# A nanobody against the helical face of Death on curing protein

The starting design was a nanobody modelled against a helical, largely hydrophobic face of Death on curing protein from Bacillales.

Target sequence: MDQRLVDIYVNWQVRLDEDEWYFAKAFEAITNGLSAEEAFNYIPNAVRMILLLQDDFLIWNTLYFLIRLYSIIR

Starting nanobody: QVQLQESGGGLVQAGGSLRLSCAASGSISSDFFMGWYRQAPGKQRELVAVIVLDVEAAADSVKGRFTISRDNAKNTVYLQMDSLRPEDTAVYYCNAVRYDDQIKLYWGQGTQVTVSS

Folding the sequences together gives this model.
């Protein structure tokens, strides 16, 4: 699994307290500049992360990441 | 509006198999995320399997035993459950996430799976 994605969830509560846009910025850093093929190939990382999280708030934030990938793919 | 209906639950002995179905009342072609959750009494809801843009995966707790699939022609998502254990006893819910201009989340009513020892 891509460590950049995993690192987003490390200390996320503190990071979100410091910046209300934390998740949006962190996900944008991964998705900026991706081609459609690269975005499609990233889907398995996002899927595995959702299966590990088991926290409704974190799952919802990761769904927005999936939507960004989907928007690039289509 | 899409409605989801689960079926296929029931009582099964440990080591047995069940196949759950989640039938949608409308098209699911715009649903990029389909999933199966389960909730046992007194426990938190657990996501056990998902399909995202034809990428299928199951949670580690059920990996190798549960397989998710879908049939777009029938607007149906399946959960094949093999090598069932008493700890798999739960109400199983399917859900879908649609994104047009807004995110919409759809849930079924659930189907009971009971695994006896």
């Amino acid at each position: 699994m891509d460590q950049r994605l995993v690192d987003i969830y490390v200390n996320w509560q503190v990071r979100l307290d410091e910046d209300e846009w934390y998740f949006a910025k962190a996900f944008e850093a991964i998705t900026n500049g991706l081609s459609a093929e690269e975005a499609f190939n990233y889907i398995p990382n996002a899927v595995r992360m959702i299966l590990l999280l088991q926290d409704d708030f974190l799952i919802w934030n990761t769904l927005y990441f999936l939507i960004r990938l989907y928007s690039i793919i289509r | 509006q899409v409605q989801l209906q689960e079926s296929g639950g029931g009582l099964v002995q440990a080591g047995g198999s069940l196949r759950l179905s989640c039938a949608a009342s409308g098209s699911i072609s715009s649903d990029f995320f389909m999933g199966w959750y389960r909730q046992a009494p007194g426990k938190q809801r657990e996501l056990v399997a998902v399909i995202v843009l034809d990428v299928e995966a199951a949670a580690d707790s059920v990996k190798g035993r549960f397989t998710i699939s879908r049939d777009n022609a029938k607007n149906t998502v399946y959960l094949q459950m093999d090598s069932l254990r008493p700890e798999d006893t739960a109400v199983y819910y399917c859900n879908a996430v649609r994104y047009d201009d807004q995110i919409k989340l759809y849930w079924g009513q659930g189907t009971q799976v009971t695994v006896s020892s």

Residues are numbered sequentially along each chain, not by an antibody scheme. The nanobody's CDR1 laid F32 and F33 against target L63, L66, I67 and Y70. CDR2 covered the area around target I43, V47 and L51, while CDR3 reached target W60, Y64 and I67. All structures and outcomes here came from a predictive model, and real binding may differ.

Each round was built on, and compared with, the best design so far. Mutations always refer to the nanobody.

## CDR2 and CDR3 across the helices

Round 1 combined V52I and L53P. V52 had rested on target I43, V47 and L66, and L53 on target I43 and Y70. The mutant looked like a step backward in predicted binding. The model could not place it reliably. Extra bulk at 52 or proline's constraint on the loop could have been responsible.

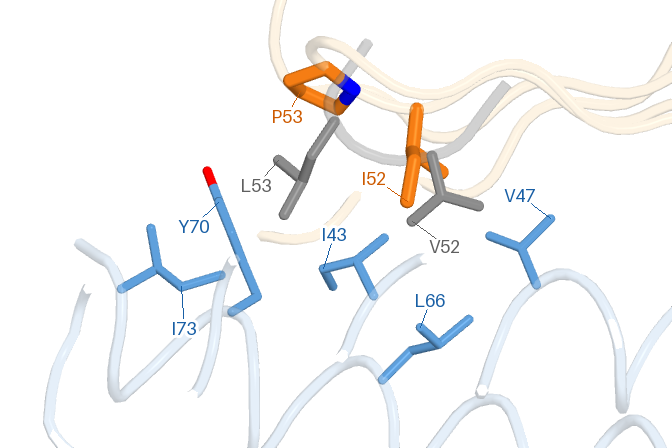
V52I and L53P overlaid on the earlier pose near target I43, V47, L66 and Y70, with old side chains gray, new ones orange and target residues blue. These views use one predicted model apiece and draw its polar contacts as dashes; a bond that most other predictions lack is treated as absent in the text.

Round 2 made Y99I, replacing a CDR3 tyrosine that lay against target I67. The mutation was predicted to be detrimental, and no dependable pose emerged. Isoleucine's branching near the backbone, or its lack of a polar tip, may have suited this position poorly.

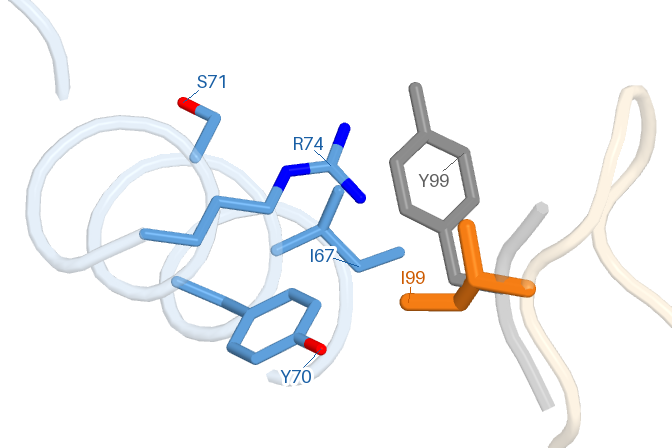
Y99I shown with target I67, Y70, S71 and R74.

Round 3 paired L53N with I103V. L53 had contacted target I43 and Y70, and I103 target Y64 and I67. The computed verdict was a severely impaired binder, with an uncertain placement. Both mutations removed hydrophobic surface, a plausible cost that could not be divided between them.

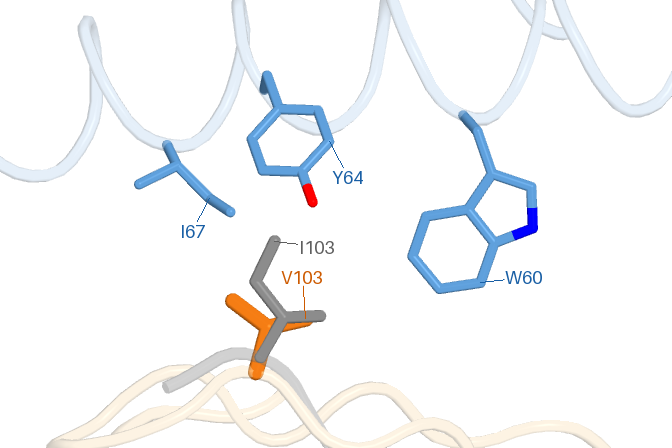
I103V overlaid on the earlier pose beside target W60, Y64 and I67.

Round 4 introduced Y99E and I103F, at two positions that had both touched target I67, with I103 also meeting Y64. In the model this was an improvement, and both mutations were kept. E99 formed a salt bridge with target R74 and hydrogen-bonded to Y70, while F103 lay against target I67 and Y70. Charge pairing and aromatic packing probably suited this end of the helix, although neither mutation was tested alone.

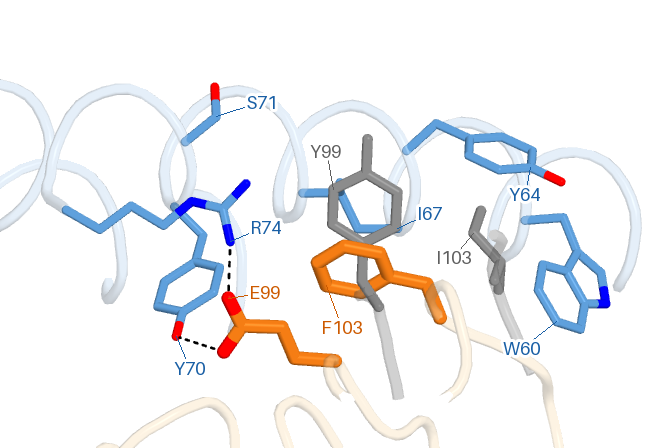
Y99E and I103F among target Y64, I67, Y70 and R74.

## The rim and center of the hydrophobic face

Round 5 made V55W and L105I. V55 had covered target I43, P44 and V47, and L105 had leaned on target W60. The pair was neutral for predicted binding and was not retained. W55 exchanged target V47 for F40, I105 added target L63, and nanobody V97 reached target I67. These positions apparently had room for other hydrophobic shapes, but the added contacts brought no clear benefit.

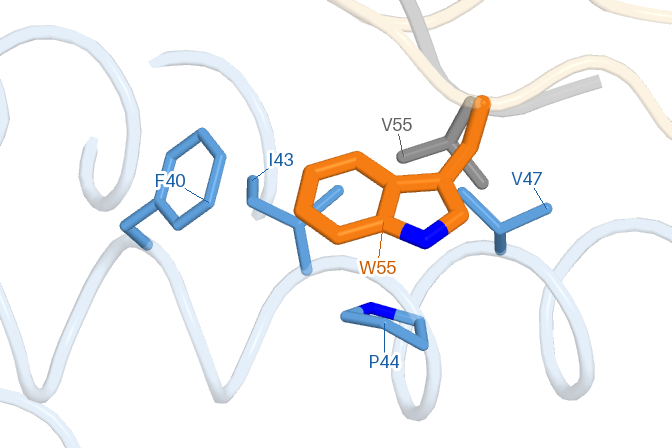
V55W beside target F40, I43, P44 and V47.

Round 6 tried V52W, changing the valine nestled among target I43, V47 and L66. The model judged this binder greatly impaired and found no trustworthy pose. An indole ring was probably too large for the space between these helices.

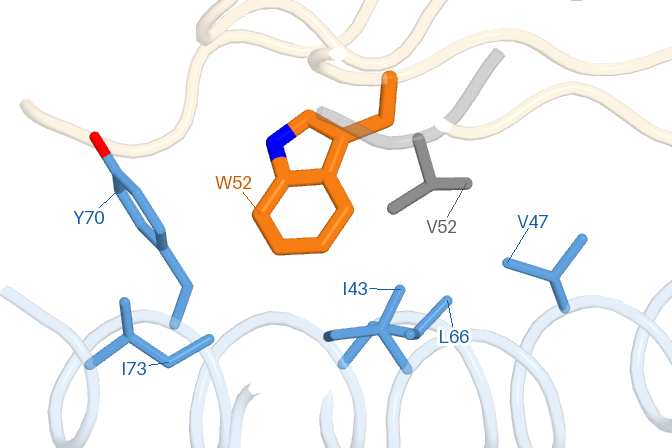
V52W overlaid on the earlier pose near target I43, V47 and L66.

Round 7 combined V97P and L105N, whose original side chains had touched target L63 and W60, respectively. Predicted binding took a step backward. Neither new residue kept a steady contact. Nanobody F103 and K104 picked up target L63 and W60, but E99 lost its hold on target Y70, and L53 left target I43. The pair seemed to have shifted the interface as well as removing hydrophobic contacts.

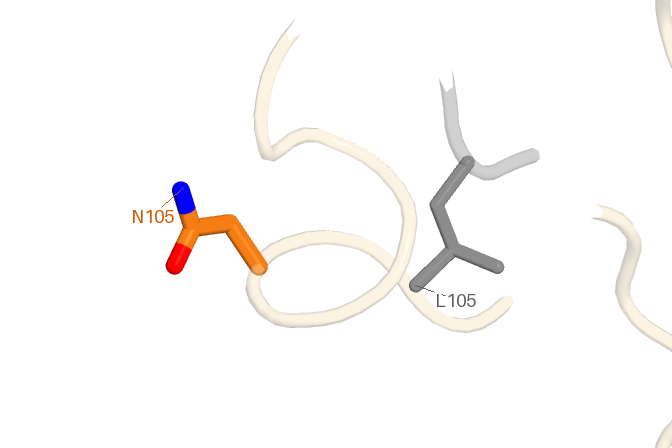
L105N, with the old binder overlaid on the new pose and no target residue close enough to draw.

Round 8 made A57G in CDR2, where alanine had only grazed target V47 and L51. The predicted effect was strongly beneficial, and G57 was carried forward. Glycine also made little contact, but nanobody V50 now reached target V47, while L105 lost target W60. These small shifts did not explain so large a gain. Glycine's backbone freedom may have let the loop settle more comfortably.

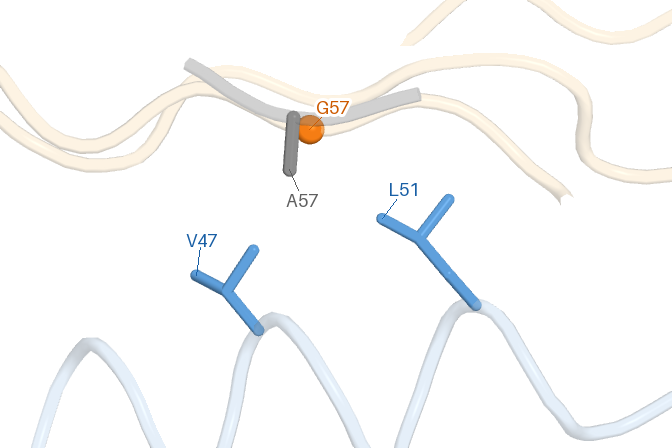
A57G near target V47 and L51.

Round 9 tested V97I, where valine now touched target L63 and I67. The result was an equivalent binder by prediction, so valine stayed. Isoleucine contacted L63 but not I67, suggesting that an extra carbon offered little here.

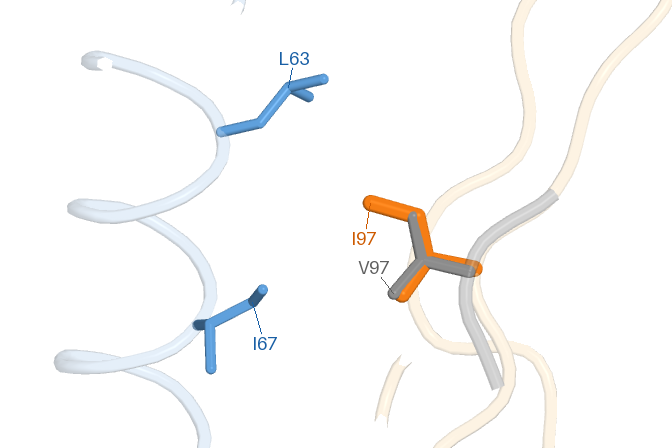
V97I beside target L63 and I67.

## CDR1 and the target's C-terminal end

Round 10 made F32L, replacing a ring that lay across target L66, I67 and Y70. The mutant looked weaker in the model. Leucine reached the same residues, but nanobody F33 traded target L66 for I50, and V50 lost target V47. Nanobody L47 hydrogen-bonded through the backbone to target Q54. The broad, flat ring probably filled the site better and helped position its neighbors.

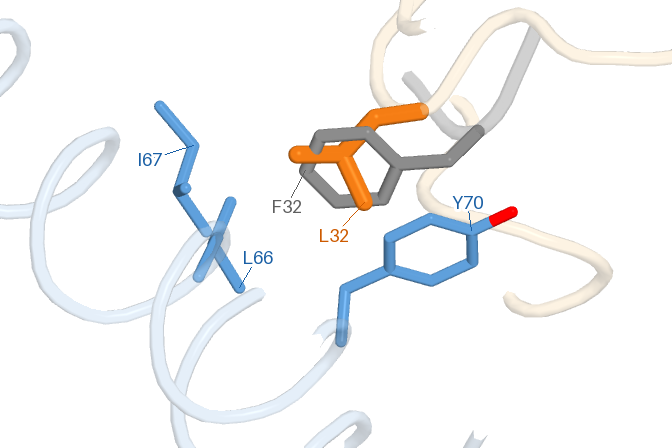
F32L against target L66, I67 and Y70.

Round 11 introduced R98D at a CDR3 position with no consistent target contact. It was predicted to benefit binding and joined the best design so far. D98 also stayed clear of the target, but nanobody D100 took over the salt bridge to target R74, and E99 formed a backbone hydrogen bond with that arginine. The charge reversal may have made the loop more welcoming to R74, or altered its shape.

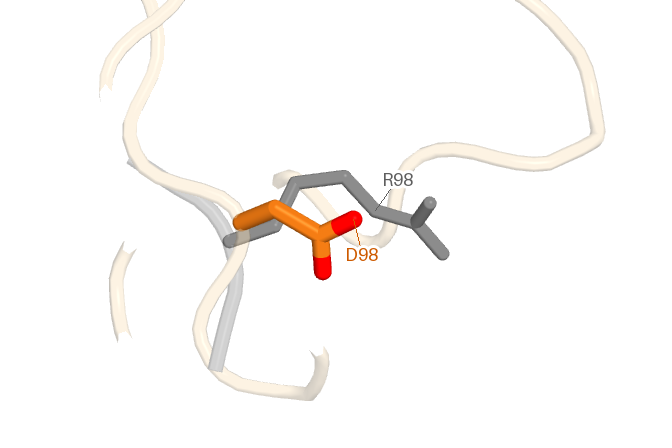
R98D, with no target residue near enough to be shown.

Round 12 paired L53M with A59I. L53 now sat against target F40 and Y70, and A59 only brushed target L51. The computed verdict was an impaired binder. M53 kept both contacts and added target I73, while I59 remained peripheral. The contacts did not account for the loss.

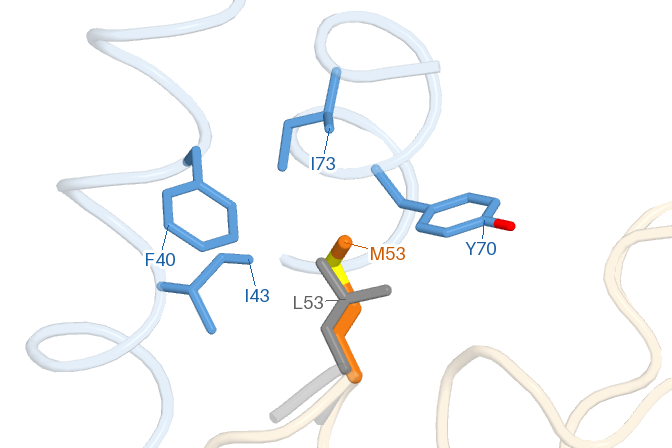
L53M among target F40, I43, Y70 and I73.

Round 13 made F32A, removing the ring from target L66, I67 and Y70. This was a setback for predicted binding. Alanine scarcely reached Y70, and nanobody F33 and V97 both lost target L63, with F33 also leaving L66. New contacts from nanobody L47, L53 and V97 did not compensate. As with leucine, losing the ring seemed to disturb the surrounding packing.

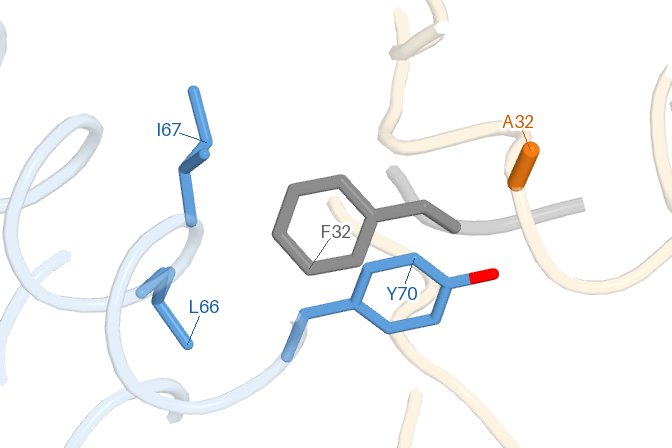
F32A facing target L66, I67 and Y70.

Round 14 combined F32Y and L53R. F32 had covered target L66, I67 and Y70, and L53 had met target F40 and Y70. The pair was predicted to be highly detrimental, leaving the pose unresolved. Burying a hydroxyl or a charge against hydrophobic residues is costly, and either could have contributed.

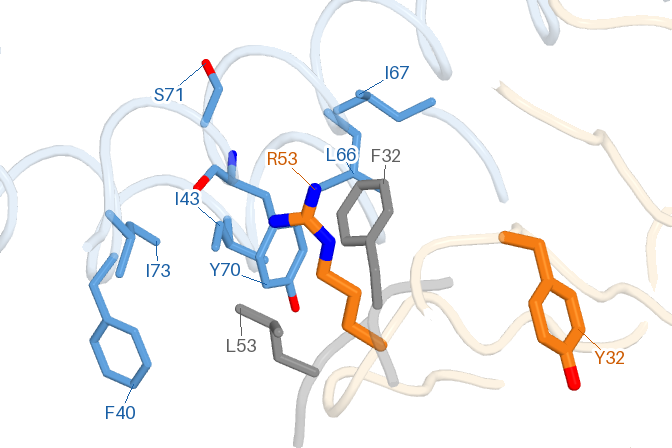
F32Y and L53R near target F40, L66, I67 and Y70.

## The space between the helices and the CDR3 contacts

Round 15 tried V52D at the valine enclosed by target I43, V47 and L66. The prediction was a badly impaired binder, with no reliable placement. Aspartate is close to valine in size, so the likely problem was a charge stripped of water and given no partner.

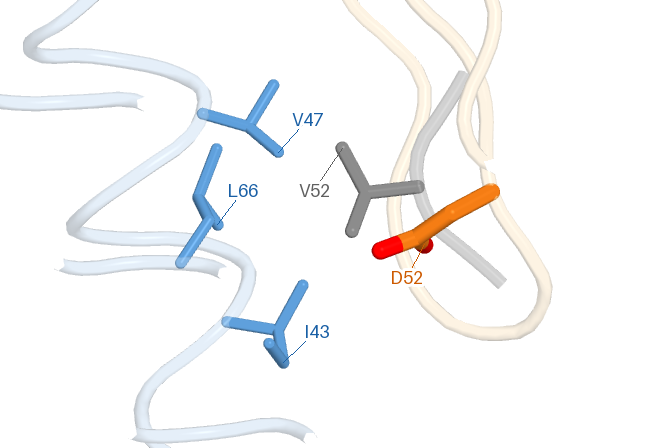
V52D overlaid on the earlier pose among target I43, V47 and L66.

Round 16 made V97L and F103W. V97 had touched target L63, and F103 target I67, Y70 and R74. The modelled changes roughly canceled out, and neither was kept. L97 added target I67, while W103 held I67 and Y70 but lost R74. Nanobody E99 regained its salt bridge to target R74 but gave up its other contacts. Larger side chains apparently fitted here without improving the whole.

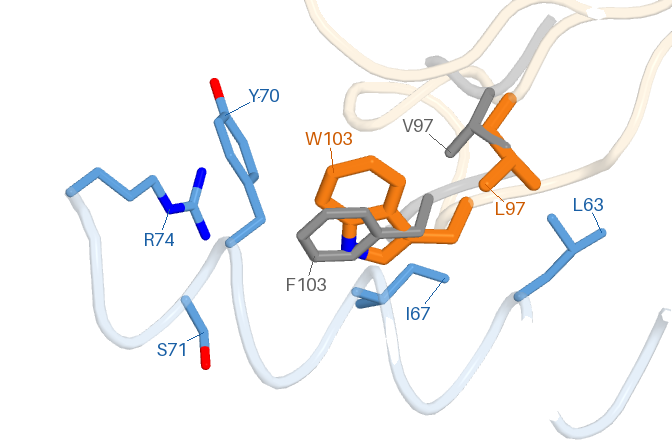
V97L and F103W beside target L63, I67, Y70 and R74.

Round 17 paired F33T with V52L. F33 had rested on target L63 and L66, and V52 on target I43, V47 and L66. The expected effect on binding was severely harmful, and the model settled on no convincing pose. Losing the ring, crowding position 52, or both may have disrupted the packing around target L66.

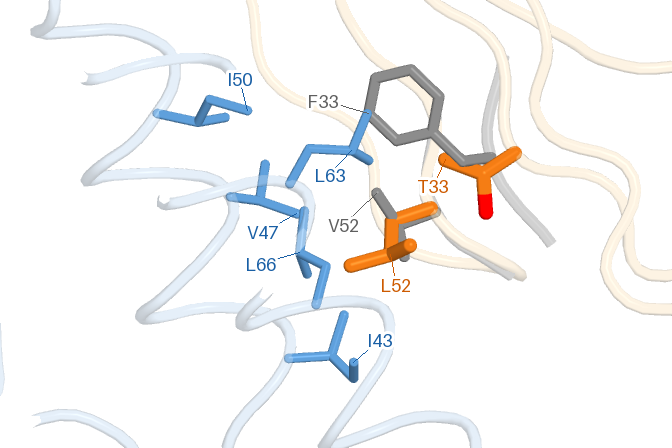
F33T and V52L overlaid on the earlier pose near target I43, V47, L63 and L66.

Round 18 combined E99Y and F103L. E99 had touched target Y70 and made a backbone hydrogen bond with R74, while F103 contacted target I67, Y70 and R74. The model rated the result a poorer binder. Y99 spread across target I67, Y70, S71 and R74 without that hydrogen bond, and L103 turned toward target W60, Y64 and I67. As in round 4, glutamate with phenylalanine appeared to suit this site better than tyrosine with an aliphatic partner.

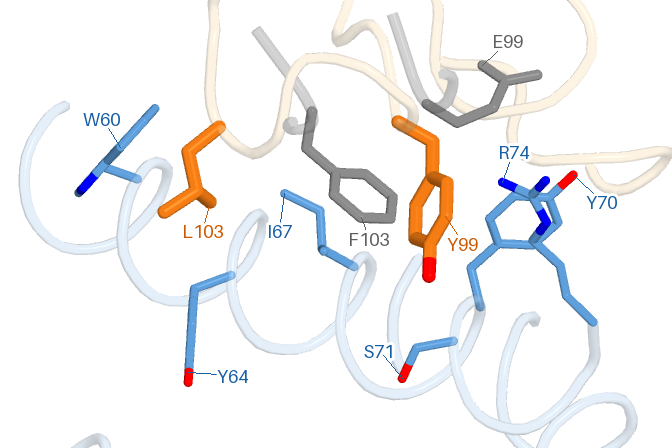
E99Y and F103L among target W60, Y64, I67, Y70 and R74.

## The overall interface

The best design was that of round 11, carrying A57G, R98D, Y99E and I103F. It was predicted to bind far better than the start, with a confidently modelled interface that also included a salt bridge from framework R45 to target D56.

Final nanobody: QVQLQESGGGLVQAGGSLRLSCAASGSISSDFFMGWYRQAPGKQRELVAVIVLDVEGAADSVKGRFTISRDNAKNTVYLQMDSLRPEDTAVYYCNAVDEDDQFKLYWGQGTQVTVSS

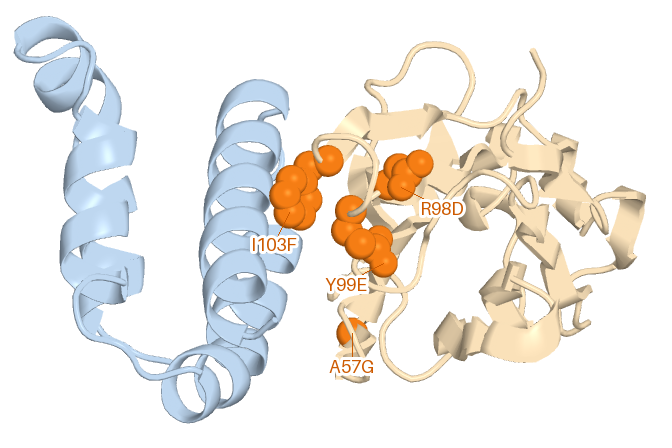
The final complex, with the target pale blue, the nanobody pale orange and side chains that differ from the start as orange spheres.

The predictions favored a closely fitted hydrophobic center. Nanobody position 52 did best as valine against target I43, V47 and L66, and position 32 as phenylalanine across target L66, I67 and Y70. F33 and L53 flanked these contacts, and every variant changing them fared worse, although always alongside another mutation.

Near the target's C-terminus, the predictions favored an aromatic residue at nanobody position 103 and an acidic stretch at 98 to 100 near target R74. Glycine was preferred to alanine at 57, despite hardly touching the target. Nanobody positions 55, 97 and 105 tolerated other hydrophobic side chains without clear gain. The changes to avoid, by these predictions, were bulk or charge at 52, smaller side chains at 32, isoleucine at 99 and, less certainly, proline or polar residues within the hydrophobic contact.